The target, a class II aldolase/adducin N-terminal domain protein from Alphaproteobacteria, poses a problem of mixed chemistry. The site is a small nonpolar patch of leucine, alanine and proline, ringed by acidic side chains and a few arginines. A binder has to cover the patch while accommodating the charges around it.

Target sequence: MQLSADLKARLADLVKAARILELHGHSDRIWGHVAMRDPEGRGFWIKRHGISLGEVFDASDFQLTGFDGEELAGEGRRHSEWPIHGEVLLARPDLNFTAHTHPFYGSIYSAVSGPLRYVRAASPLPPPRYEGSSELITSRERGAEIAEALGDGTEMFMRNHGVVFAGETALDMVRTGIEMEEKCQQMLVVSGSGLDWAWPGDDEEKRKRTDVKGRGRDDALWDHYQRILARAEQAGDIRLARGPVPKD

The starting design, a 68-residue minibinder: MRDVREALRQLTPEDRERVLKFIEKYRERHGGKDVADQQVLQYIYYLYRKSTGEDPRDNPFFRRLAER

This is the structural model for those sequences.
């Protein structure tokens, strides 16, 4: 398949997003997947089944899937939960990147009744929780239920299952997922401590979120994550490149 | 083809407004650049399916748009 320059650049960002998430608490063996809107509108690109987020090395580790489920390009098996990504992207034309993962604290918090509060995070309103089932989301109908639960947000829980998060850019998706896991961890720790505690309140949190973000600030954060990834690759904490792997 | 304007006519007034607001907000965020027509059409198809329960491909009007 021929890849345009724009598609190549966007897929490279998705590779980095997958690997950065692997390093920031979203690893779950071969499960967990990221996706992105195809810039030509054919559907979405999604990680192939059978590899970890950290084993995404280049564009060949993604598959182009039509919004109706047609397998348009790519090799290997497909994640059965592809409808999560397709339906979220259809419902939210403003978003381009999506992820579904099973991070340790986020997966635990997916079972918690009541809203996720914040110890120190500056983030949107508490993520909603899809209440319909903890089973796999393997149909477009169920995927549409996920998209409805997400609403206008960019992060959500799937009850007793895991999390879904999204962004307009790869950075937006990645920071949402990383911050979600951090919020869940902090909230579980403080709630479990038995100490009295407080959170900033909705008004203060909204003011913190309305701080103007400059393009240079986002660029610096993306550069930071890329440096973390590069150091991890150099140290051998994540594989730098694909190597021989025994077939079953 | 100017398939976006034609496809908008298949939507309820409320859903047309959602599409038009999305297009306007996209332009504001991207320095006046327009979102790709194909992305808008996919959103229109989604809204159509959500409101009617029907697959857009079964609608004769959308089928005609696809026959180019």
């Amino acid at each position: 398949m021929q890849l345009s320059a724009d598609l190549k650049a966007r897929l490279a960002d998705l590779v980095k997003a997958a690997r950065i998430l692997e390093l920031h608490g979203h690893s779950d063996r071969i499960w967990g997947h990221v996706a992105m809107r195809d810039p030509e509108g054919r559907g979405f690109w999604i990680k192939r089944h059978g590899i970890s987020l950290g084993e995404v090395f280049d564009a060949s580790d993604f598959q182009l899937t039509g919004f109706d489920g047609e397998e348009l390009a790519g090799e290997g098996r497909r994640h059965s939960e592809w409808p999560i990504h397709g339906e979220v992207l259809l419902a939210r034309p403003d978003l381009n990147f999506t992820a579904h993962t099973h991070p340790f604290y986020g997966s635990i918090y997916s079972a918690v009744s009541g809203p996720l509060r914040y110890v120190r995070a500056a983030s949107p309103l508490p993520p909603p929780r899809y209440e319909g089932s903890s089973e796999l989301i393997t149909s477009r109908e169920r995927g549409a239920e996920i998209a409805e639960a997400l609403g206008d947000g960019t992060e959500m829980f799937m009850r007793n299952h895991g999390v879904v998060f999204a962004g307009e850019t790869a950075l937006d998706m990645v920071r949402t997922g990383i911050e979600m896991e951090e919020k869940c961890q902090q909230m579980l720790v403080v709630s479990g401590s038995g100490l009295d505690w407080a959170w900033p309140g909705d008004d203060e949190e909204k003011r913190k979120r309305t701080d103007v973000k400059g393009r240079g600030r986002d660029d610096a954060l993306w550069d930071h994550y890329q440096r973390i990834l590069a150091r991890a690759e150099q140290a051998g904490d994540i594989r730098l490149a694909r190597g021989p792997v025994p077939k079953d | 083809m100017r398939d976006v304007r034609e496809a908008l006519r298949q939507l309820t007034p409320e859903d047309r407004e959602r599409v038009l607001k999305f297009i306007e907000k996209y332009r504001e965020r991207h320095g006046g650049k327009d979102v790709a027509d194909q992305q808008v059409l996919q959103y229109i198809y989604y809204l159509y399916r959500k409101s009617t329960g029907e697959d857009p491909r079964d609608n004769p009007f959308f089928r005609r748009l696809a026959e180019r």

All structures and binding effects described here are computed, with no experimental measurements behind them.

The binder meets the site mainly through its second and third helices. Each trial mutates the current lead, initially the starting design, and is compared with it.

## Trial 1: positions 39 and 46

Gln39 to Met and Tyr46 to Asp are predicted to weaken binding greatly. The variant has no reliable placement on the target. Binder Gln39 had touched target Arg37 and hydrogen-bonded to the Pro93 backbone, a bond that methionine's side chain cannot make. Asp46 replaces a ring covering target Leu90 and Ala91 with a charge that is costly to bury. Either could be responsible.

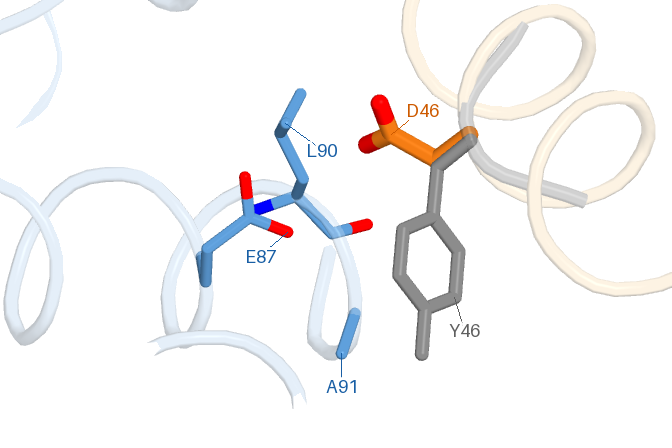
Tyr46 to Asp overlaid on the starting pose near target Glu87, Leu90 and Ala91, with the old side chain gray, the new one orange and target residues blue. Each close-up shows one of several predicted models, with close polar atoms joined by dashes; some don't hold up in repeat predictions, and the text doesn't count them.

## Trial 2: positions 29 and 39

With Arg29 to Tyr and Gln39 to Glu, predicted binding is sharply reduced. No dependable pose emerges. Tyrosine cannot reproduce the salt bridge from binder Arg29 to target Glu168. Glutamate keeps glutamine's shape but lacks its amide hydrogens, so it probably suits a backbone carbonyl poorly.

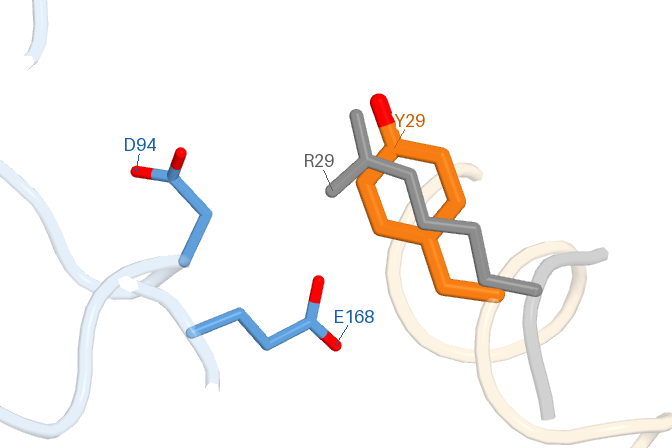
Arg29 to Tyr overlaid on the starting pose, with target Asp94 and Glu168.

## Trial 3: positions 22, 43 and 49

Together, Phe22 to Arg, Tyr43 to Ile and Arg49 to Tyr are predicted to destabilize the complex severely. The binder's position becomes uncertain. Its Phe22 had rested on target Pro93 and Asp94, Tyr43 on Pro93, and Arg49 had paired with Glu87. With all of these changed, no single mutation can be blamed.

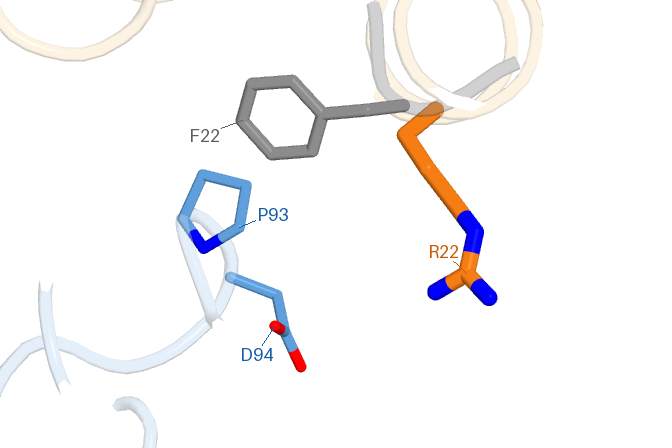
Phe22 to Arg overlaid on the starting pose, beside target Pro93 and Asp94.

## Trial 4: positions 22, 39 and 49

Phe22 to Trp, Gln39 to Asp and Arg49 to Ile leave predicted binding greatly reduced. Again the pose is unresolved. Tryptophan needs more room against target Pro93, aspartate cannot donate a side-chain hydrogen bond to that residue's backbone, and isoleucine cannot pair with target Glu87. Any of these may contribute.

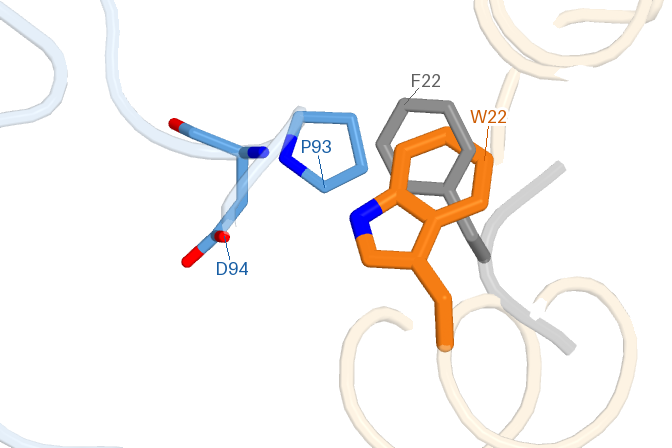
Phe22 to Trp beside target Pro93 and Asp94.

## Trial 5: positions 22, 43 and 46

After Phe22 to Leu, Tyr43 to Phe and Tyr46 to Arg, predicted binding is essentially unchanged. Leu22 keeps contact with target Pro93, and Phe43 covers both Pro93 and Ala91, suggesting that the tyrosine hydroxyl is dispensable. Arg46 still lies across target Leu90 and Ala91 and takes over the Glu87 salt bridge from binder Arg49. Arginine can do both jobs because its charge sits at the end of a long hydrocarbon stem. The starting design remains the current lead.

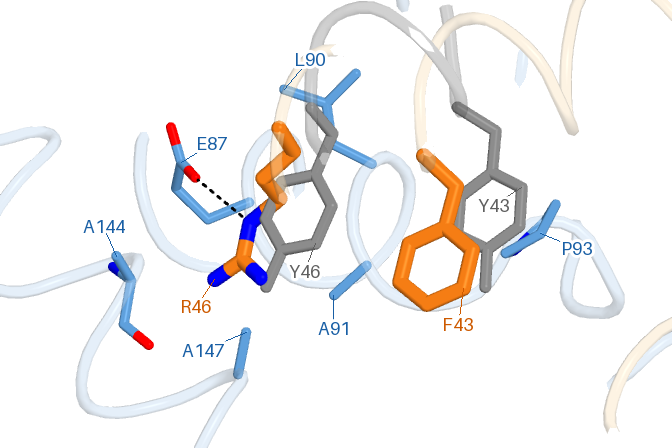
Tyr46 to Arg and Tyr43 to Phe, with target Glu87, Leu90, Ala91 and Pro93.

## Trial 6: positions 46 and 57

Tyr46 to Gln with Arg57 to Lys is predicted to weaken binding substantially. The model cannot place this variant with confidence. Lysine retains the charge that paired binder Arg57 with target Asp68, so suspicion falls more on Gln46, which offers target Leu90 and Ala91 less surface than tyrosine does.

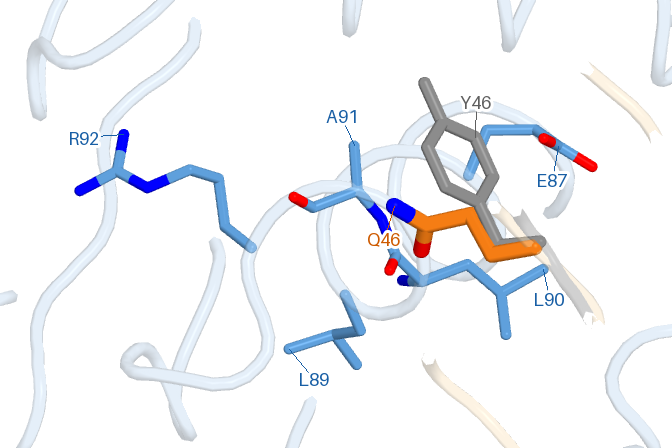
Tyr46 to Gln overlaid on the starting pose, near target Glu87, Leu90 and Ala91.

## Trial 7: positions 22, 42 and 43

Combining Phe22 to Asn, Gln42 to Phe and Tyr43 to Asp is predicted to destabilize the complex strongly. No settled arrangement is found. Small polar groups replace the rings around target Pro93, plausibly leaving it poorly covered, while a bulky ring replaces the glutamine that touched target Phe67.

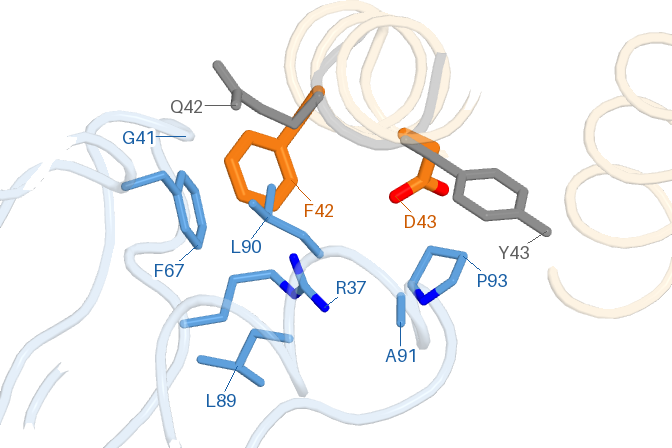
Gln42 to Phe and Tyr43 to Asp overlaid on the starting pose, with target Phe67, Leu90 and Pro93.

## Trial 8: positions 22, 30 and 46

Phe22 to Gly, His30 to Phe and Tyr46 to Asp give much reduced predicted binding. The pose is unreliable. Glycine removes the side chain that met target Pro93 and can loosen a helix, and phenylalanine cannot make histidine's hydrogen bond to target Glu168. Asp46 may also be repelled by target Glu87.

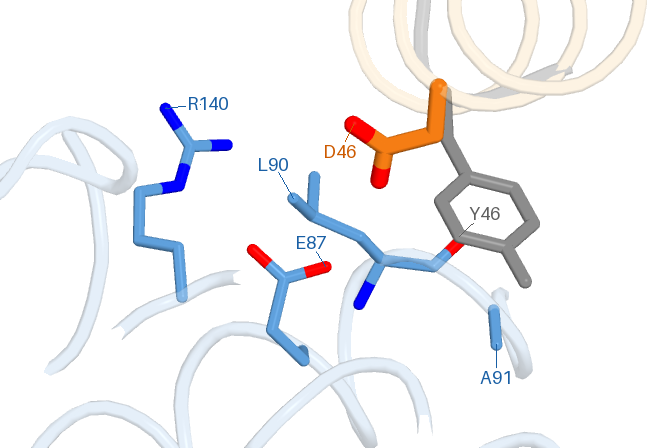
Tyr46 to Asp overlaid on the starting pose, with target Glu87, Leu90, Ala91 and Arg140.

## Trial 9: positions 22, 46 and 50

The mutations Phe22 to His, Tyr46 to Ile and Lys50 to Asn are predicted to weaken binding considerably. The binder finds no consistent seat. Histidine puts a more polar ring by target Pro93, branched isoleucine may fit Leu90 and Ala91 poorly, and neutral asparagine cannot keep the salt bridge to target Glu148.

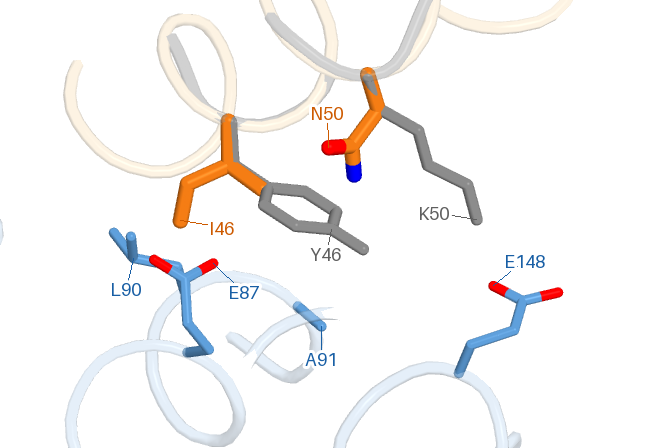
Tyr46 to Ile and Lys50 to Asn overlaid on the starting pose, with target Leu90, Ala91 and Glu148.

## Trial 10: positions 46 and 50

Under Tyr46 to Leu and Lys50 to Asn, predicted binding is heavily reduced. The placement stays uncertain even with binder Phe22 intact. Greasiness alone may be insufficient over target Leu90 and Ala91, since tyrosine and arginine both reach farther than leucine. The loss of the lysine facing target Glu148 confounds that reading.

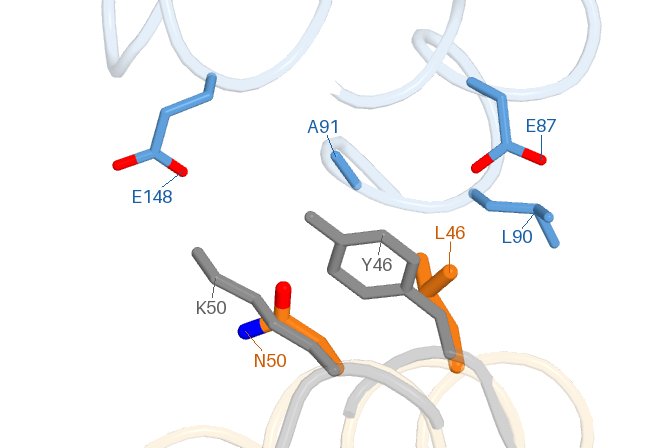
Tyr46 to Leu and Lys50 to Asn overlaid on the starting pose, with target Leu90, Ala91 and Glu148.

## Trial 11: positions 21, 22 and 39

Lys21 to Glu, Phe22 to Arg and Gln39 to Asn are predicted to strengthen binding greatly. Arg22 still lies against target Pro93 and adds a salt bridge to Asp152, despite the nearby positive charge of target Arg92. The shorter Asn39 keeps the Arg37 contact and the backbone hydrogen bond, and now also nestles against Pro93. Position 21 has no lasting target contact before or after.

Elsewhere, binder Tyr26 and Arg29 engage target Asp94, and Val35 reaches Pro93. The new salt bridges and closer fit plausibly explain the gain, though no mutation is isolated. Arg22 also appeared in trial 3, so its companions there probably caused that loss. This variant becomes the current lead.

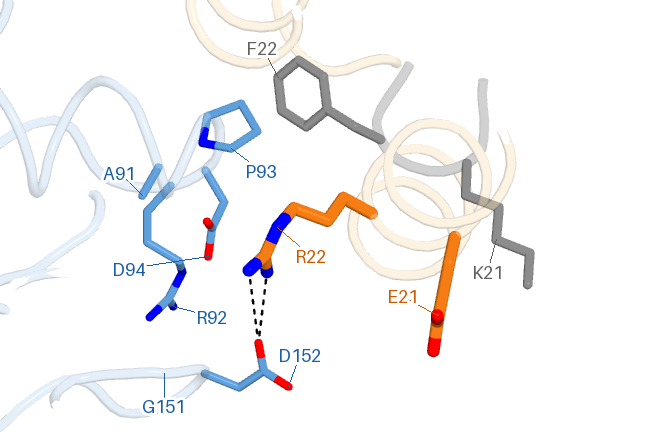
Phe22 to Arg and Lys21 to Glu, with target Arg92, Pro93, Asp94 and Asp152.

## Trial 12: positions 22 and 26

Arg22 to Gln plus Tyr26 to Asn is predicted to destabilize the complex markedly. Gln22 holds no stable contact, giving up both target Pro93 and Asp152. Asn26 only grazes Pro93, whereas tyrosine had leaned on target Asp94. The shorter side chains apparently cannot hold this edge of the site.

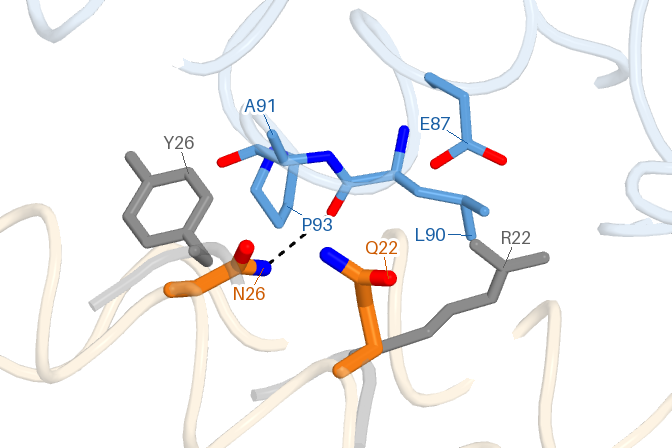
Arg22 to Gln and Tyr26 to Asn, with the previous binder overlaid on the new pose near target Ala91 and Pro93.

## Trial 13: positions 25, 39 and 43

With Lys25 to Leu, Asn39 to Asp and Tyr43 to Arg, predicted binding is drastically reduced. No trustworthy pose remains. Binder Lys25 had only brushed target Asp152, making the others likelier causes. Asp39 loses the amide suited to the target Pro93 backbone, and Arg43 puts a charge where a ring covered Ala91 and Pro93.

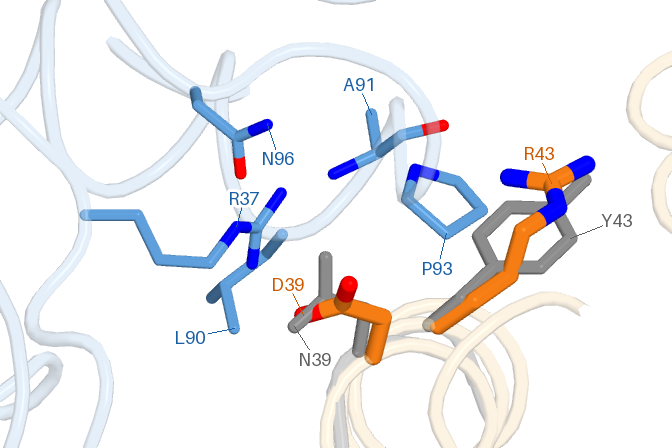
Tyr43 to Arg and Asn39 to Asp overlaid on the current lead's pose, with target Arg37, Ala91 and Pro93.

## Trial 14: positions 38 and 43

Gln38 to Tyr and Tyr43 to Ser are predicted to weaken binding by a wide margin. Tyr38 drops a hydrogen bond to the target Pro39 backbone and merely skims Glu40. Ser43 hydrogen-bonds to the target Leu90 backbone and still touches Pro93, but leaves Ala91, while binder Arg22 slips off Pro93. The new bond seemingly cannot repay these losses.

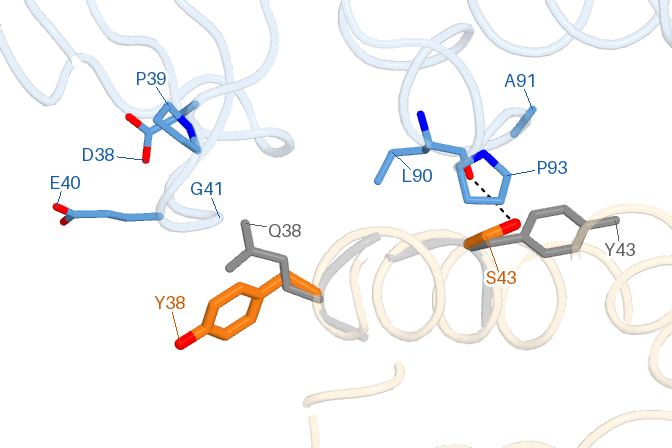
Tyr43 to Ser and Gln38 to Tyr, with target Pro39, Glu40, Leu90, Ala91 and Pro93.

## Trial 15: positions 29 and 57

Arg29 to Lys and Arg57 to Met are predicted to stabilize the complex. Lys29 keeps the salt bridge to target Glu168 but not to Asp94, and Met57 lets go of target Asp68. Since interactions are lost, the contacts do not explain the gain. Both mutations pass into the current lead.

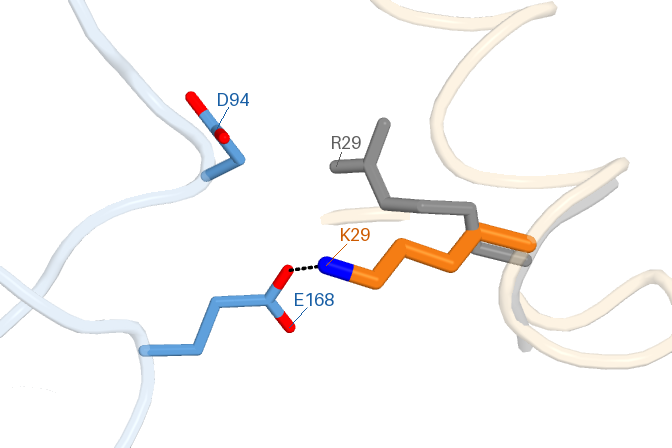
Arg29 to Lys, with target Asp94 and Glu168.

## Trial 16: positions 29, 38 and 50

Following Lys29 to Arg, Gln38 to Ile and Lys50 to Leu, predicted binding is about unchanged. Arg29 regains target Asp94, while Leu50 gives up target Glu148 and scarcely reaches Ala144. Position 38 stays marginal, near target Gly41. The effects may cancel, or each may be small. None of these mutations is kept.

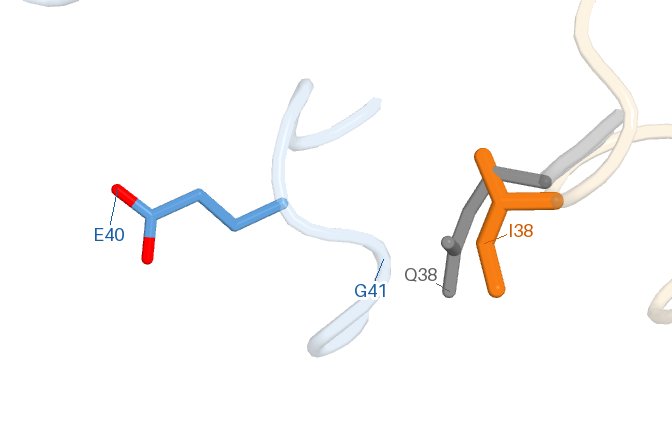
Gln38 to Ile, with target Glu40 and Gly41.

## What the predictions favor

The best design comes from trial 15 and carries Lys21 to Glu, Phe22 to Arg, Arg29 to Lys, Gln39 to Asn and Arg57 to Met. Its interface is confidently modelled, and its predicted binding is greatly improved over the start.

Final sequence: MRDVREALRQLTPEDRERVLERIEKYREKHGGKDVADQNVLQYIYYLYRKSTGEDPMDNPFFRRLAER

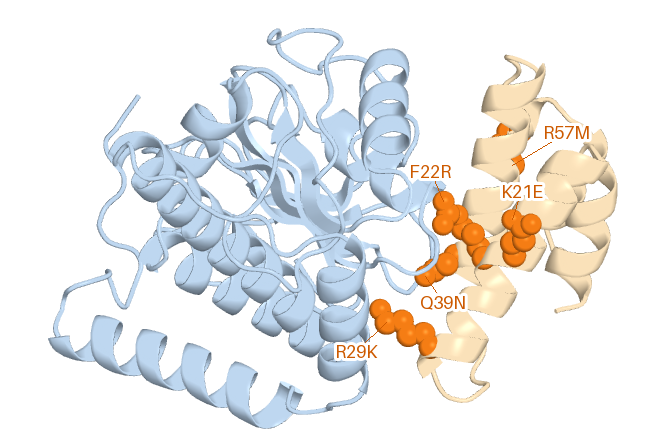
The final complex, with the target pale blue, the binder pale orange and side chains that differ from the start as orange spheres.

The predictions favor close coverage of target Leu90, Ala91 and Pro93. That means an aromatic ring at binder position 43, tyrosine or possibly arginine at 46, and a neutral amide at 39 to meet the Pro93 backbone. Binder Tyr26, Val35 and Gln42 extend this surface.

Around it, they favor positive side chains facing the target's acids: Arg22 for Asp152, lysine or arginine at 29 for Glu168, which His30 also hydrogen-bonds, and Arg49 for Glu87. The salt bridge from binder position 57 appears expendable, and that from 50 may be too.

The changes to avoid are acids at binder positions 39, 43 and 46, smaller side chains in place of the central tyrosines, and shortening Arg22 and Tyr26 together. Because mutations always came in groups, these preferences are inferences from the predicted results of combinations.